Interviewer: The target is a polymerase nucleotidyl transferase domain-containing protein from Bifidobacteriaceae: MANNIASSNSLAIGASELTPIAVKNLCEKTARKLGVDELYLFGSVARNAANRDSDVDFIYKIRNDPNPQSPQSAIEEARKKQELRLALSECLGRKVDLVNKDYVTKPLCDGGDAELQRKAFITAINKQPIYKII

The starting binder is an antibody Fv: VH: QVQLQESGPGLVKPSETLSLTCTVSGFSISDYLLHWVRQAPGKGLEWLGVIASNGDTAYNTPFTSRLTISVDTSKNQFSLKLSSVTAADTAVYYCARIGNTPFDHWGQGTLVTVSS VL: EIVLTQSPDFQSVTPKEKVTITCRASQSVGWFLHWYQQKPDQSPKLLIKHSDDLLSGIPSRFSGSGSGTDFTLTINSLEAEDAATYYCQQSKQFPFTFGQGTKLEIK

Computed backbone of the complex, before any changes:
């Protein structure tokens, strides 16, 4: 693993600066402004195994608007996810991957490859550290 | 660098279909929602609609029966068709994208005049 | 649909003075309110995102404030190049909507 070695003493930003506390400090205000109710850090950063190329992985929940005259639509959900992903990526200077909490919490059902992948993800999440950012 | 460029006919006859294309460069269409906005001469900005790369759309209420937005990811293009146009549809038409913020990049705009 | 009402519609201002433009939403938009500047024959230019986040490259004399339904754009020391029309826009929900605009001229 060519962590800080490739840039011989001149690295300003690296995996050692990307800690769960640093992620919280950089992201919390922005995420709250974008309507995030819950935000959880997982993956290599949460395990303290990040390298210079690691994405930052979050599980998120945005509070649904209680106004019934403008019901949620698939494209409104896509817009909110995109806005959050890009904003958090700007805060961190890294690619951000988002998983909607509903993907983790929805009931298990019979299904093909997609449901098997979801079960594998849930199993992996249950076996690793998760840091609550919000 | 990010660029959006509108193209299409500048003159459209009443009752016909206004058709515009936005060609994008400097970003992947799959990463962004893409919008159309228009501005009648001397008037304010009016949002027309949005498309995601999977083809999902949302349209402003007055246009739901006349407006079609589509995307061609292989050409880095998305398009607008507005049917049954009248003089009220004369405007500068803009394509725009949302980056870290709504409408952080806009095309230069193209004037479409509806006239006999 | 969320209606945005700007005030004033038009303002003529002496250079170096402070300008305040307001935008009121018909229902809460939280922080999802953005400000654009448009000069004649140009595309709109985003100045401020999410009420108070000034975009890179925009002069520090511009600032924004507010949340929910009441928002303000402030220009603290007006310069000649600030003559333009200013729009607020909400992105809380579709359809996205713009305020009617505020035209700013230099005396």
């Amino acid at each position: 693993m060519a962590n800080n070695i490739a840039s011989s003493n001149s690295l300003a930003i690296g995996a050692s600066e990307l800690t769960p506390i640093a992620v919280k400090n950089l992201c919390e205000k922005t995420a709250r402004k974008l309507g995030v109710d819950e935000l959880y850090l997982f993956g290599s950063v949460a395990r303290n195994a990040a390298n210079r190329d690691s994405d930052v992985d979050f599980i998120y929940k945005i509070r649904n608007d209680p106004n019934p005259q403008s019901p949620q639509s698939a494209i409104e959900e896509a817009r909110k996810k995109q806005e959050l992903r890009l904003a958090l990526s700007e805060c961190l200077g890294r690619k951000v991957d988002l998983v909607n909490k509903d993907y983790v919490t929805k009931p298990l059902c019979d299904g093909g490859d997609a449901e098997l992948q979801r079960k594998a993800f849930i199993t992996a999440i249950n076996k690793q550290p998760i840091y609550k950012i919000i | 660098q990010v660029q959006l460029q509108e193209s299409g006919p500048g003159l459209v006859k009443p009752s016909e279909t206004l058709s515009l294309t936005c060609t994008v460069s400097g970003f992947s269409i799959s990463d962004y929602l893409l919008h159309w906005v228009r501005q009648a001469p001397g008037k304010g900005l009016e949002w027309l609609g949005v498309i995601a790369s999977n083809g999902d759309t949302a349209y402003n209420t007055p246009f739901t029966s006349r407006l079609t937005i589509s995307v061609d990811t292989s050409k880095n293009q998305f398009s607008l068709k507005l049917s049954s146009v009248t003089a009220a549809d004369t405007a500068v038409y803009y394509c725009a994208r949302i980056g870290n913020t709504p409408f952080d990049h806009w095309g230069q705009g193209t004037l479409v005049t509806v006239s006999s | 649909e969320i209606v945005l009402t700007q005030s004033p519609d038009f303002q003529s201002v002496t250079p170096k003075e402070k300008v305040t433009i307001t935008c009121r939403a018909s229902q809460s938009v939280g922080w999802f309110l953005h400000w654009y500047q448009q000069k004649p024959d140009q595309s709109p230019k985003l100045l401020i995102k999410h009420s108070d986040d000034l975009l890179s490259g925009i002069p520090s004399r511009f600032s924004g404030s507010g949340s929910g339904t009441d928002f303000t754009l402030t220009i603290n020391s007006l310069e000649a190049e600030d003559a333009a029309t200013y729009y607020c826009q909400q992105s809380k929900q579709f359809p996205f909507t713009f305020g009617q605009g505020t035209k700013l001229e230099i005396k």

Where do they meet?

Designer: On a mostly helical site comprising target K33 and L34, a stretch from A74 to E90, and loop residue D65. Numbering runs sequentially along each chain. Binder residues are always called heavy or light, and the rest are the target's. All structures and binding changes here are computational predictions, not observations.

Interviewer: Could heavy N54D + heavy N100A + light F94L give the binder a tighter hold?

Designer: No, the predicted hold stays similar, so the starting design remains the current lead. Heavy 54 has no steady contact either way. Heavy A100 gives up a hydrogen bond to E90 but rests against A87 as well as L86. Light L94 keeps the E76 contacts and loses the packing against I75 and R79.

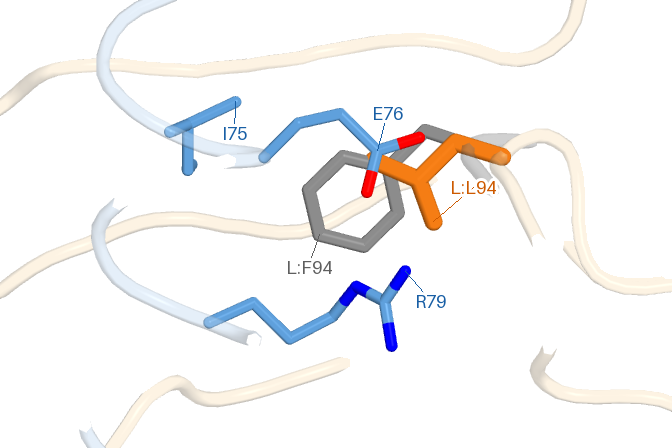
Light F94L beside I75, E76 and R79, with the old side chain gray, the new one orange and target residues blue. These views use one predicted model apiece and draw its polar contacts as dashes; the description keeps to bonds found in a majority of the models.

Interviewer: How does heavy G99L + heavy N100A + light F96L change binding?

Designer: It boosts predicted binding, and this mutant becomes the current lead. Heavy G99 only grazes L86, whereas leucine lies against R79, and heavy L33 gains packing with A78 and Q82. Heavy A100 loses the E90 hydrogen bond, and light L96 eases away from R79. The added nonpolar packing may outweigh those losses, though no single mutation can take the credit.

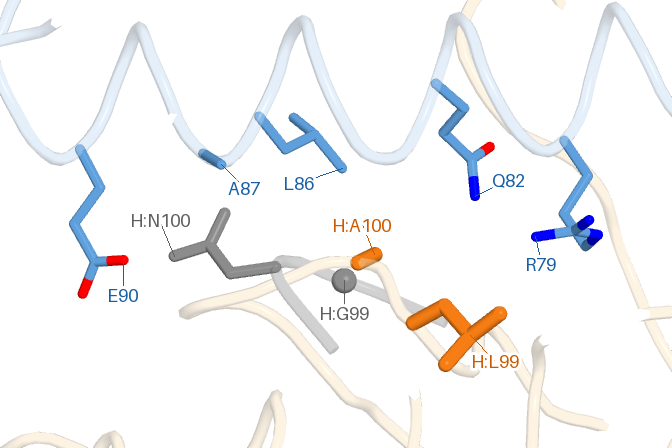
Heavy N100A and heavy G99L with R79, Q82, L86, A87 and E90.

Interviewer: What's the likely effect of heavy A58I + heavy L99N + light S91G + light Q93L?

Designer: Likely a large loss in binding, with no reliable pose to inspect. In the current lead, heavy L99 and light S91 both engage R79, while the other two hardly reach the target. Disturbing the surroundings of R79 is one possible cause.

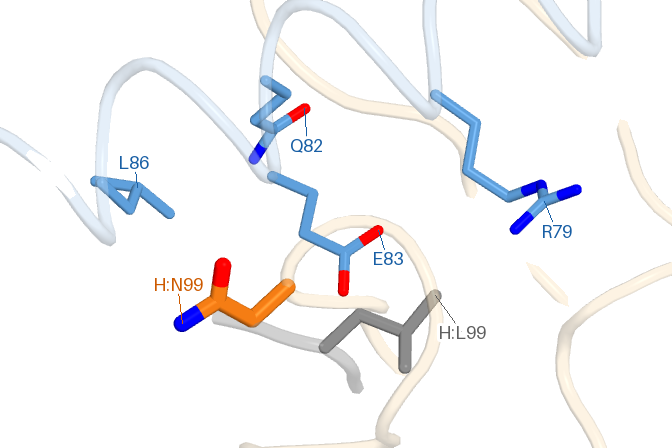
Heavy L99N with R79, Q82, E83 and L86.

Interviewer: Could heavy V50Y + light S91G + light F94V tighten the hold?

Designer: No, the predicted hold is far looser, and the binder cannot be placed with confidence. The original residues contact I75, E76 and R79. Tyrosine might crowd I75, and glycine might loosen the loop that bonds to R79.

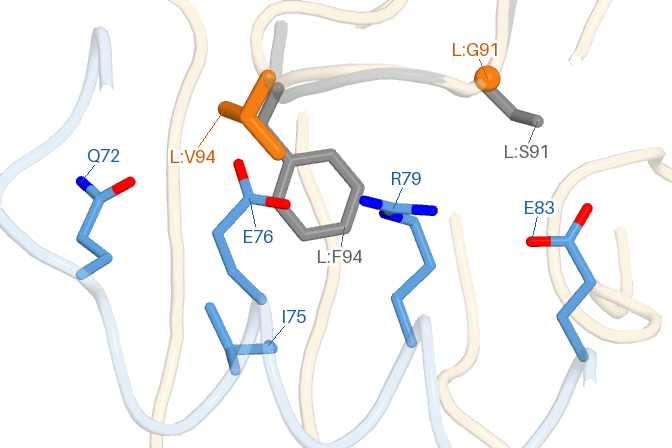
Light F94V and light S91G, laid onto the current lead's pose, near I75, E76, R79 and E83.

Interviewer: What does heavy T57V do?

Designer: It leaves predicted binding as is, and the current lead stays. Threonine and the similarly shaped valine both just brush I75, so the hydroxyl seems to matter little.

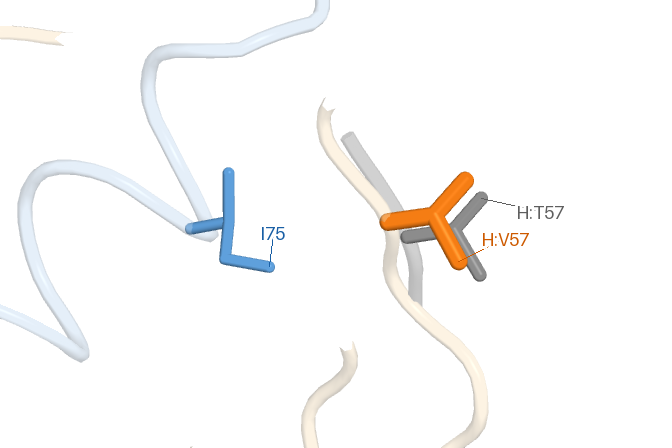
Heavy T57V beside I75.

Interviewer: What should we expect from heavy A58G + heavy L99A + light Q93N?

Designer: Likely a loss in binding. Alanine at heavy 99 gives up leucine's packing against R79 and only skims Q82, E83 and L86. Heavy 58 stays peripheral. Light N93 picks up N67, and heavy A100 gains L86 and A87, but these additions may not make up for the shorter side chain.

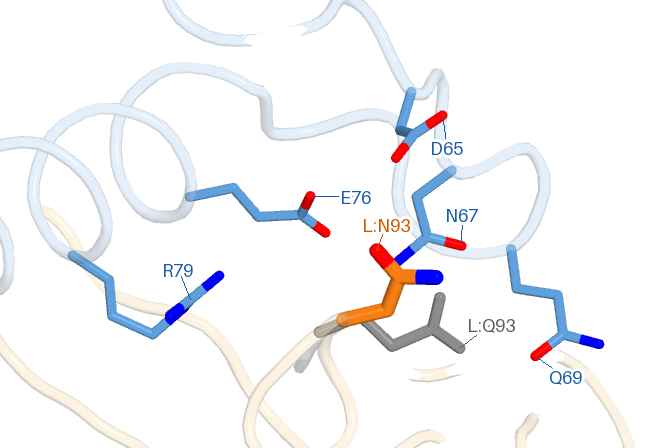
Light Q93N with D65, N67, Q69, E76 and R79.

Interviewer: Could heavy L33Q give a tighter hold?

Designer: No, a much looser one is predicted, with no dependable pose. Heavy L33 nestles against A78, R79 and Q82, and makes a backbone hydrogen bond with Q82. As the only mutation, it suggests that this spot suits a branched, nonpolar side chain far better than a polar amide.

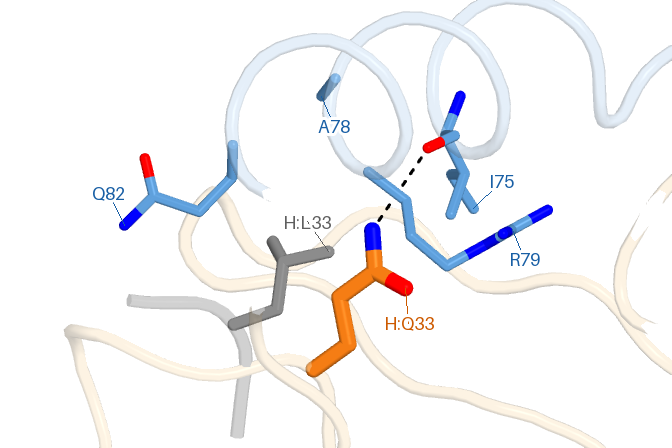
Heavy L33Q among I75, A78, R79 and Q82.

Interviewer: How does light F94L alone change binding?

Designer: It boosts computed binding and joins the current lead. Leucine drops the ring's contact with I75 but keeps E76 and R79. Heavy L99 gains L86, while light K92 loses its backbone bond to R79. The first mutant carries this same mutation without benefit, and there it lacks the R79 packing, so its value seems to depend on its neighbours.

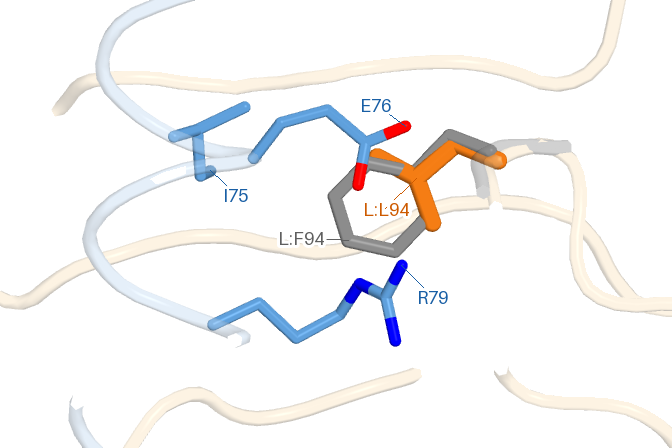
Light F94L with I75, E76 and R79.

Interviewer: What's the likely effect of heavy L33G + heavy V50P + heavy Y59A + light H50V?

Designer: Likely a severe loss, and no trustworthy pose emerges. Heavy Y59 has no steady contact, but heavy L33 and heavy V50 both cover I75, and light H50 lies against L34 while hydrogen bonding to K33 and E83. The mutant probably weakens both chains' footholds at once.

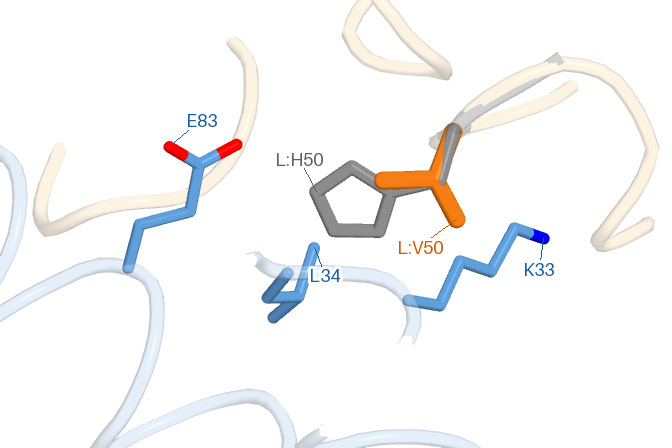
Light H50V, laid onto the current lead's pose, near K33, L34 and E83.

Interviewer: Could heavy T101S + heavy F103L + light W31P + light S91T strengthen the hold?

Designer: Yes, the modelled hold is tighter, and all four pass into the current lead. Heavy 101 moves from grazing L86 to packing against it, while heavy 103 does the reverse. Light P31 reaches both K33 and L34, where tryptophan meets only K33. Light T91 retains serine's hydroxyl and its bonds to R79 and E83. Elsewhere, heavy D56 settles against I75, heavy A100 against E83, and light L96 against R79, suggesting a closer overall fit.

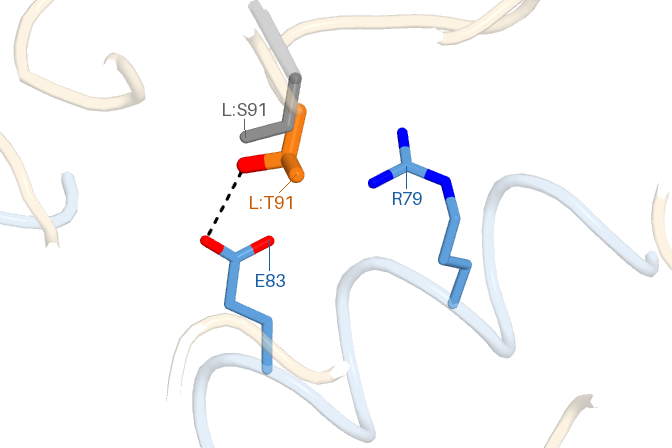
Light S91T with R79 and E83.

Interviewer: What does heavy L33Q + heavy V50Y + heavy A52M + light L96Y do to binding?

Designer: It sharply erodes predicted binding and leaves the pose uncertain. The three heavy positions surround I75 in the current lead, and light L96 meets R79. Larger residues may overfill that space, although heavy L33Q is already damaging alone and could explain the result.

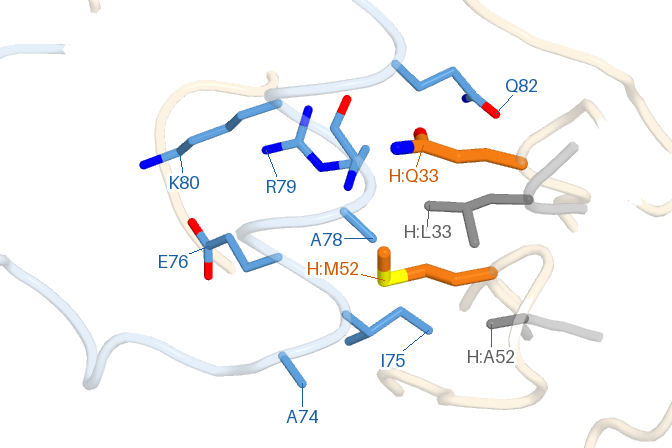
Heavy L33Q and heavy A52M, laid onto the current lead's pose, near I75, A78, R79 and Q82.

Interviewer: What's likely with heavy L99S + light T91S + light L94F + light L96F?

Designer: Likely a large loss. Serine at heavy 99 surrenders leucine's packing against Q82 and L86. The light mutations restore starting residues: both phenylalanines touch R79 and light F94 regains I75, but light S91 here lacks the E83 hydrogen bond. Losing nonpolar bulk at heavy 99 is a plausible contributor, as with alanine and asparagine there.

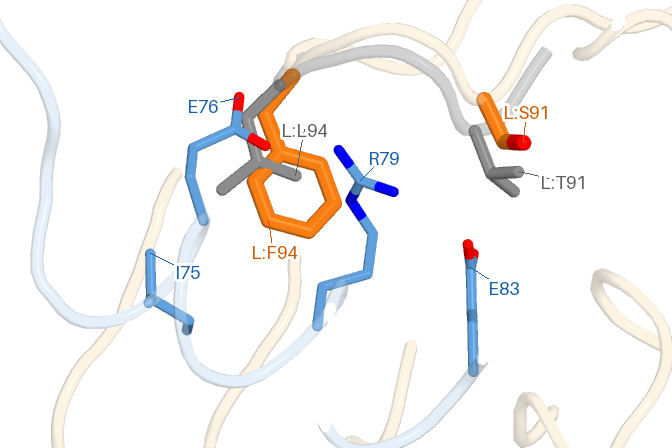
Light L94F and light T91S with I75, E76, R79 and E83.

Interviewer: Could light Q27T + light D52Q + light K92Y make the hold tighter?

Designer: No, it is predicted to be far looser. Light Y92 gains packing and a backbone bond with R79, but neutral light Q52 loses the salt bridge to K33. Light 27 stays out of contact. The pose shifts, shedding contacts with I75 and L34, so the missing charge and the new ring may both contribute.

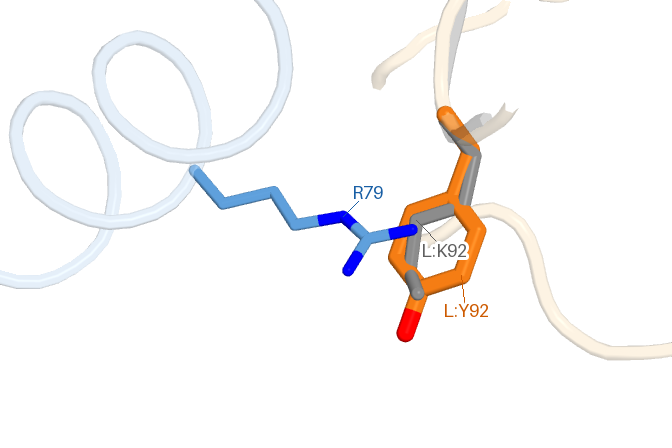
Light K92Y beside R79, with the old binder laid onto the new pose.

Interviewer: How does heavy Y32V + light F32V + light L96K affect binding?

Designer: It greatly erodes expected binding, with no convincing placement of the binder. Heavy Y32 has only a glancing contact with Q82, but light F32 spans L34 and E83, which valine may be too short to do. Lysine at light 96 would also put a positive charge beside R79.

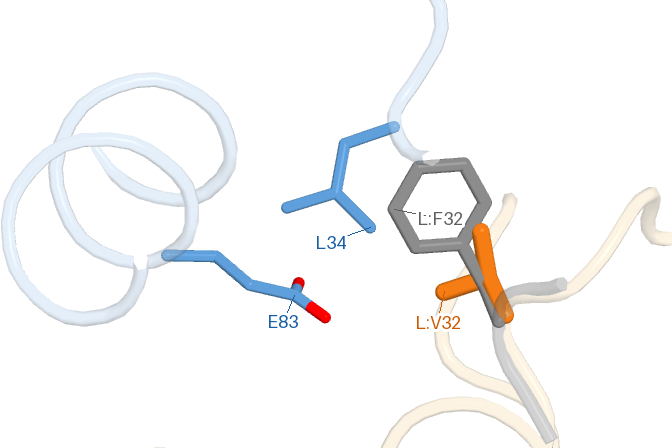
Light F32V, laid onto the current lead's pose, near L34 and E83.

Interviewer: What's the likely effect of heavy I51L + heavy A58L + heavy S101D + light Q27R?

Designer: Likely a steep loss. Heavy L58 gains Q72, but heavy L33, heavy V50 and heavy A52 all lose their packing against I75. Heavy D101 leaves L86, perhaps because a carboxylate suits that nonpolar neighbour poorly. Neither heavy L51 nor light R27 makes a steady contact.

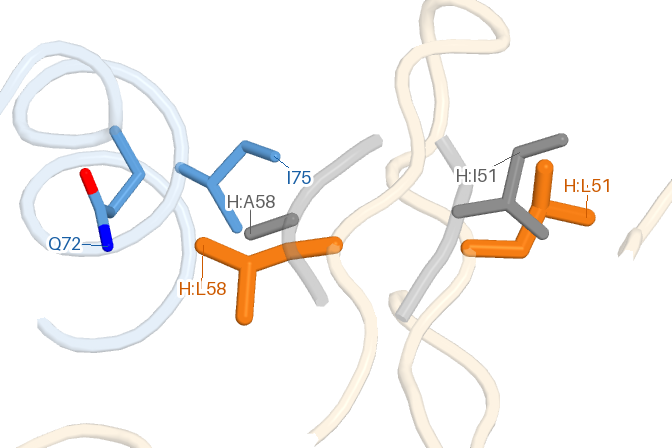
Heavy A58L and heavy I51L with Q72 and I75.

Interviewer: Could heavy Y32H + heavy D56G + heavy A100F + light F32V give a firmer hold?

Designer: No, the computed hold is much looser. Heavy H32 adds a hydrogen bond to Q82, but heavy G56 loses packing against I75, heavy F100 against E83, and light V32 against L34 and E83. The pose shifts, possibly to accommodate the new phenylalanine, and heavy L99 comes away from Q82 and L86.

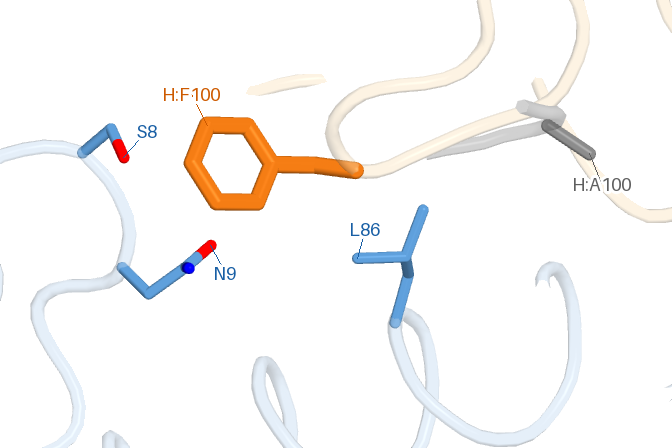
Heavy A100F with S8, N9 and L86, the old binder laid onto the new pose.

Interviewer: Which design comes out best overall?

Designer: The one carrying heavy G99L + heavy N100A + heavy T101S + heavy F103L + light W31P + light S91T + light F94L + light F96L. It is predicted to bind far better than the start, with a confidently modelled interface. Its sequence is: VH: QVQLQESGPGLVKPSETLSLTCTVSGFSISDYLLHWVRQAPGKGLEWLGVIASNGDTAYNTPFTSRLTISVDTSKNQFSLKLSSVTAADTAVYYCARILASPLDHWGQGTLVTVSS VL: EIVLTQSPDFQSVTPKEKVTITCRASQSVGPFLHWYQQKPDQSPKLLIKHSDDLLSGIPSRFSGSGSGTDFTLTINSLEAEDAATYYCQQTKQLPLTFGQGTKLEIK

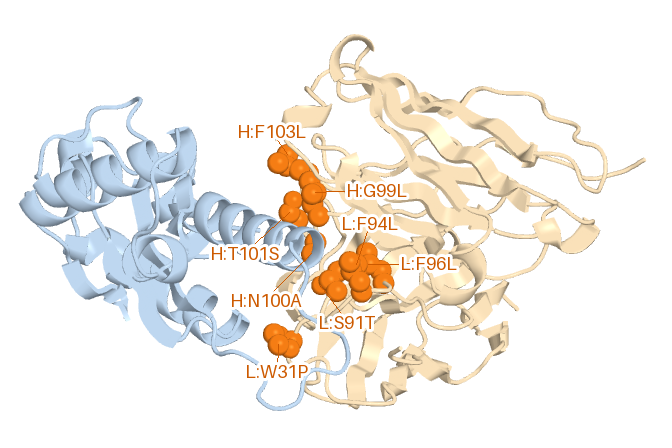
The final complex, with the target pale blue, the binder pale orange and side chains that differ from the start as orange spheres.

Interviewer: What does this target want from a binder?

Designer: The predictions favor moderately sized nonpolar side chains along the helix from I75 to L86. Leucines at heavy 33 and light 94 have the most direct support, from single mutations. Combined mutations point to leucines at heavy 99 and light 96 too, with compact residues at heavy 50 and heavy 52 beside I75, and small ones at heavy 100 and heavy 101 near E83 and L86.

Around that packing, they favor light P31 and the light F32 ring against L34, hydrogen bonds from light H50 and light T91 to E83, and complementary charges: light D52 for K33 and light K49 for E90.

They disfavor glutamine at heavy 33. Less certainly, since these mutations come in groups, they also argue against small or polar residues at heavy 99, extra bulk around I75, shrinking light F32, removing the charge facing K33, and placing a positive charge against R79.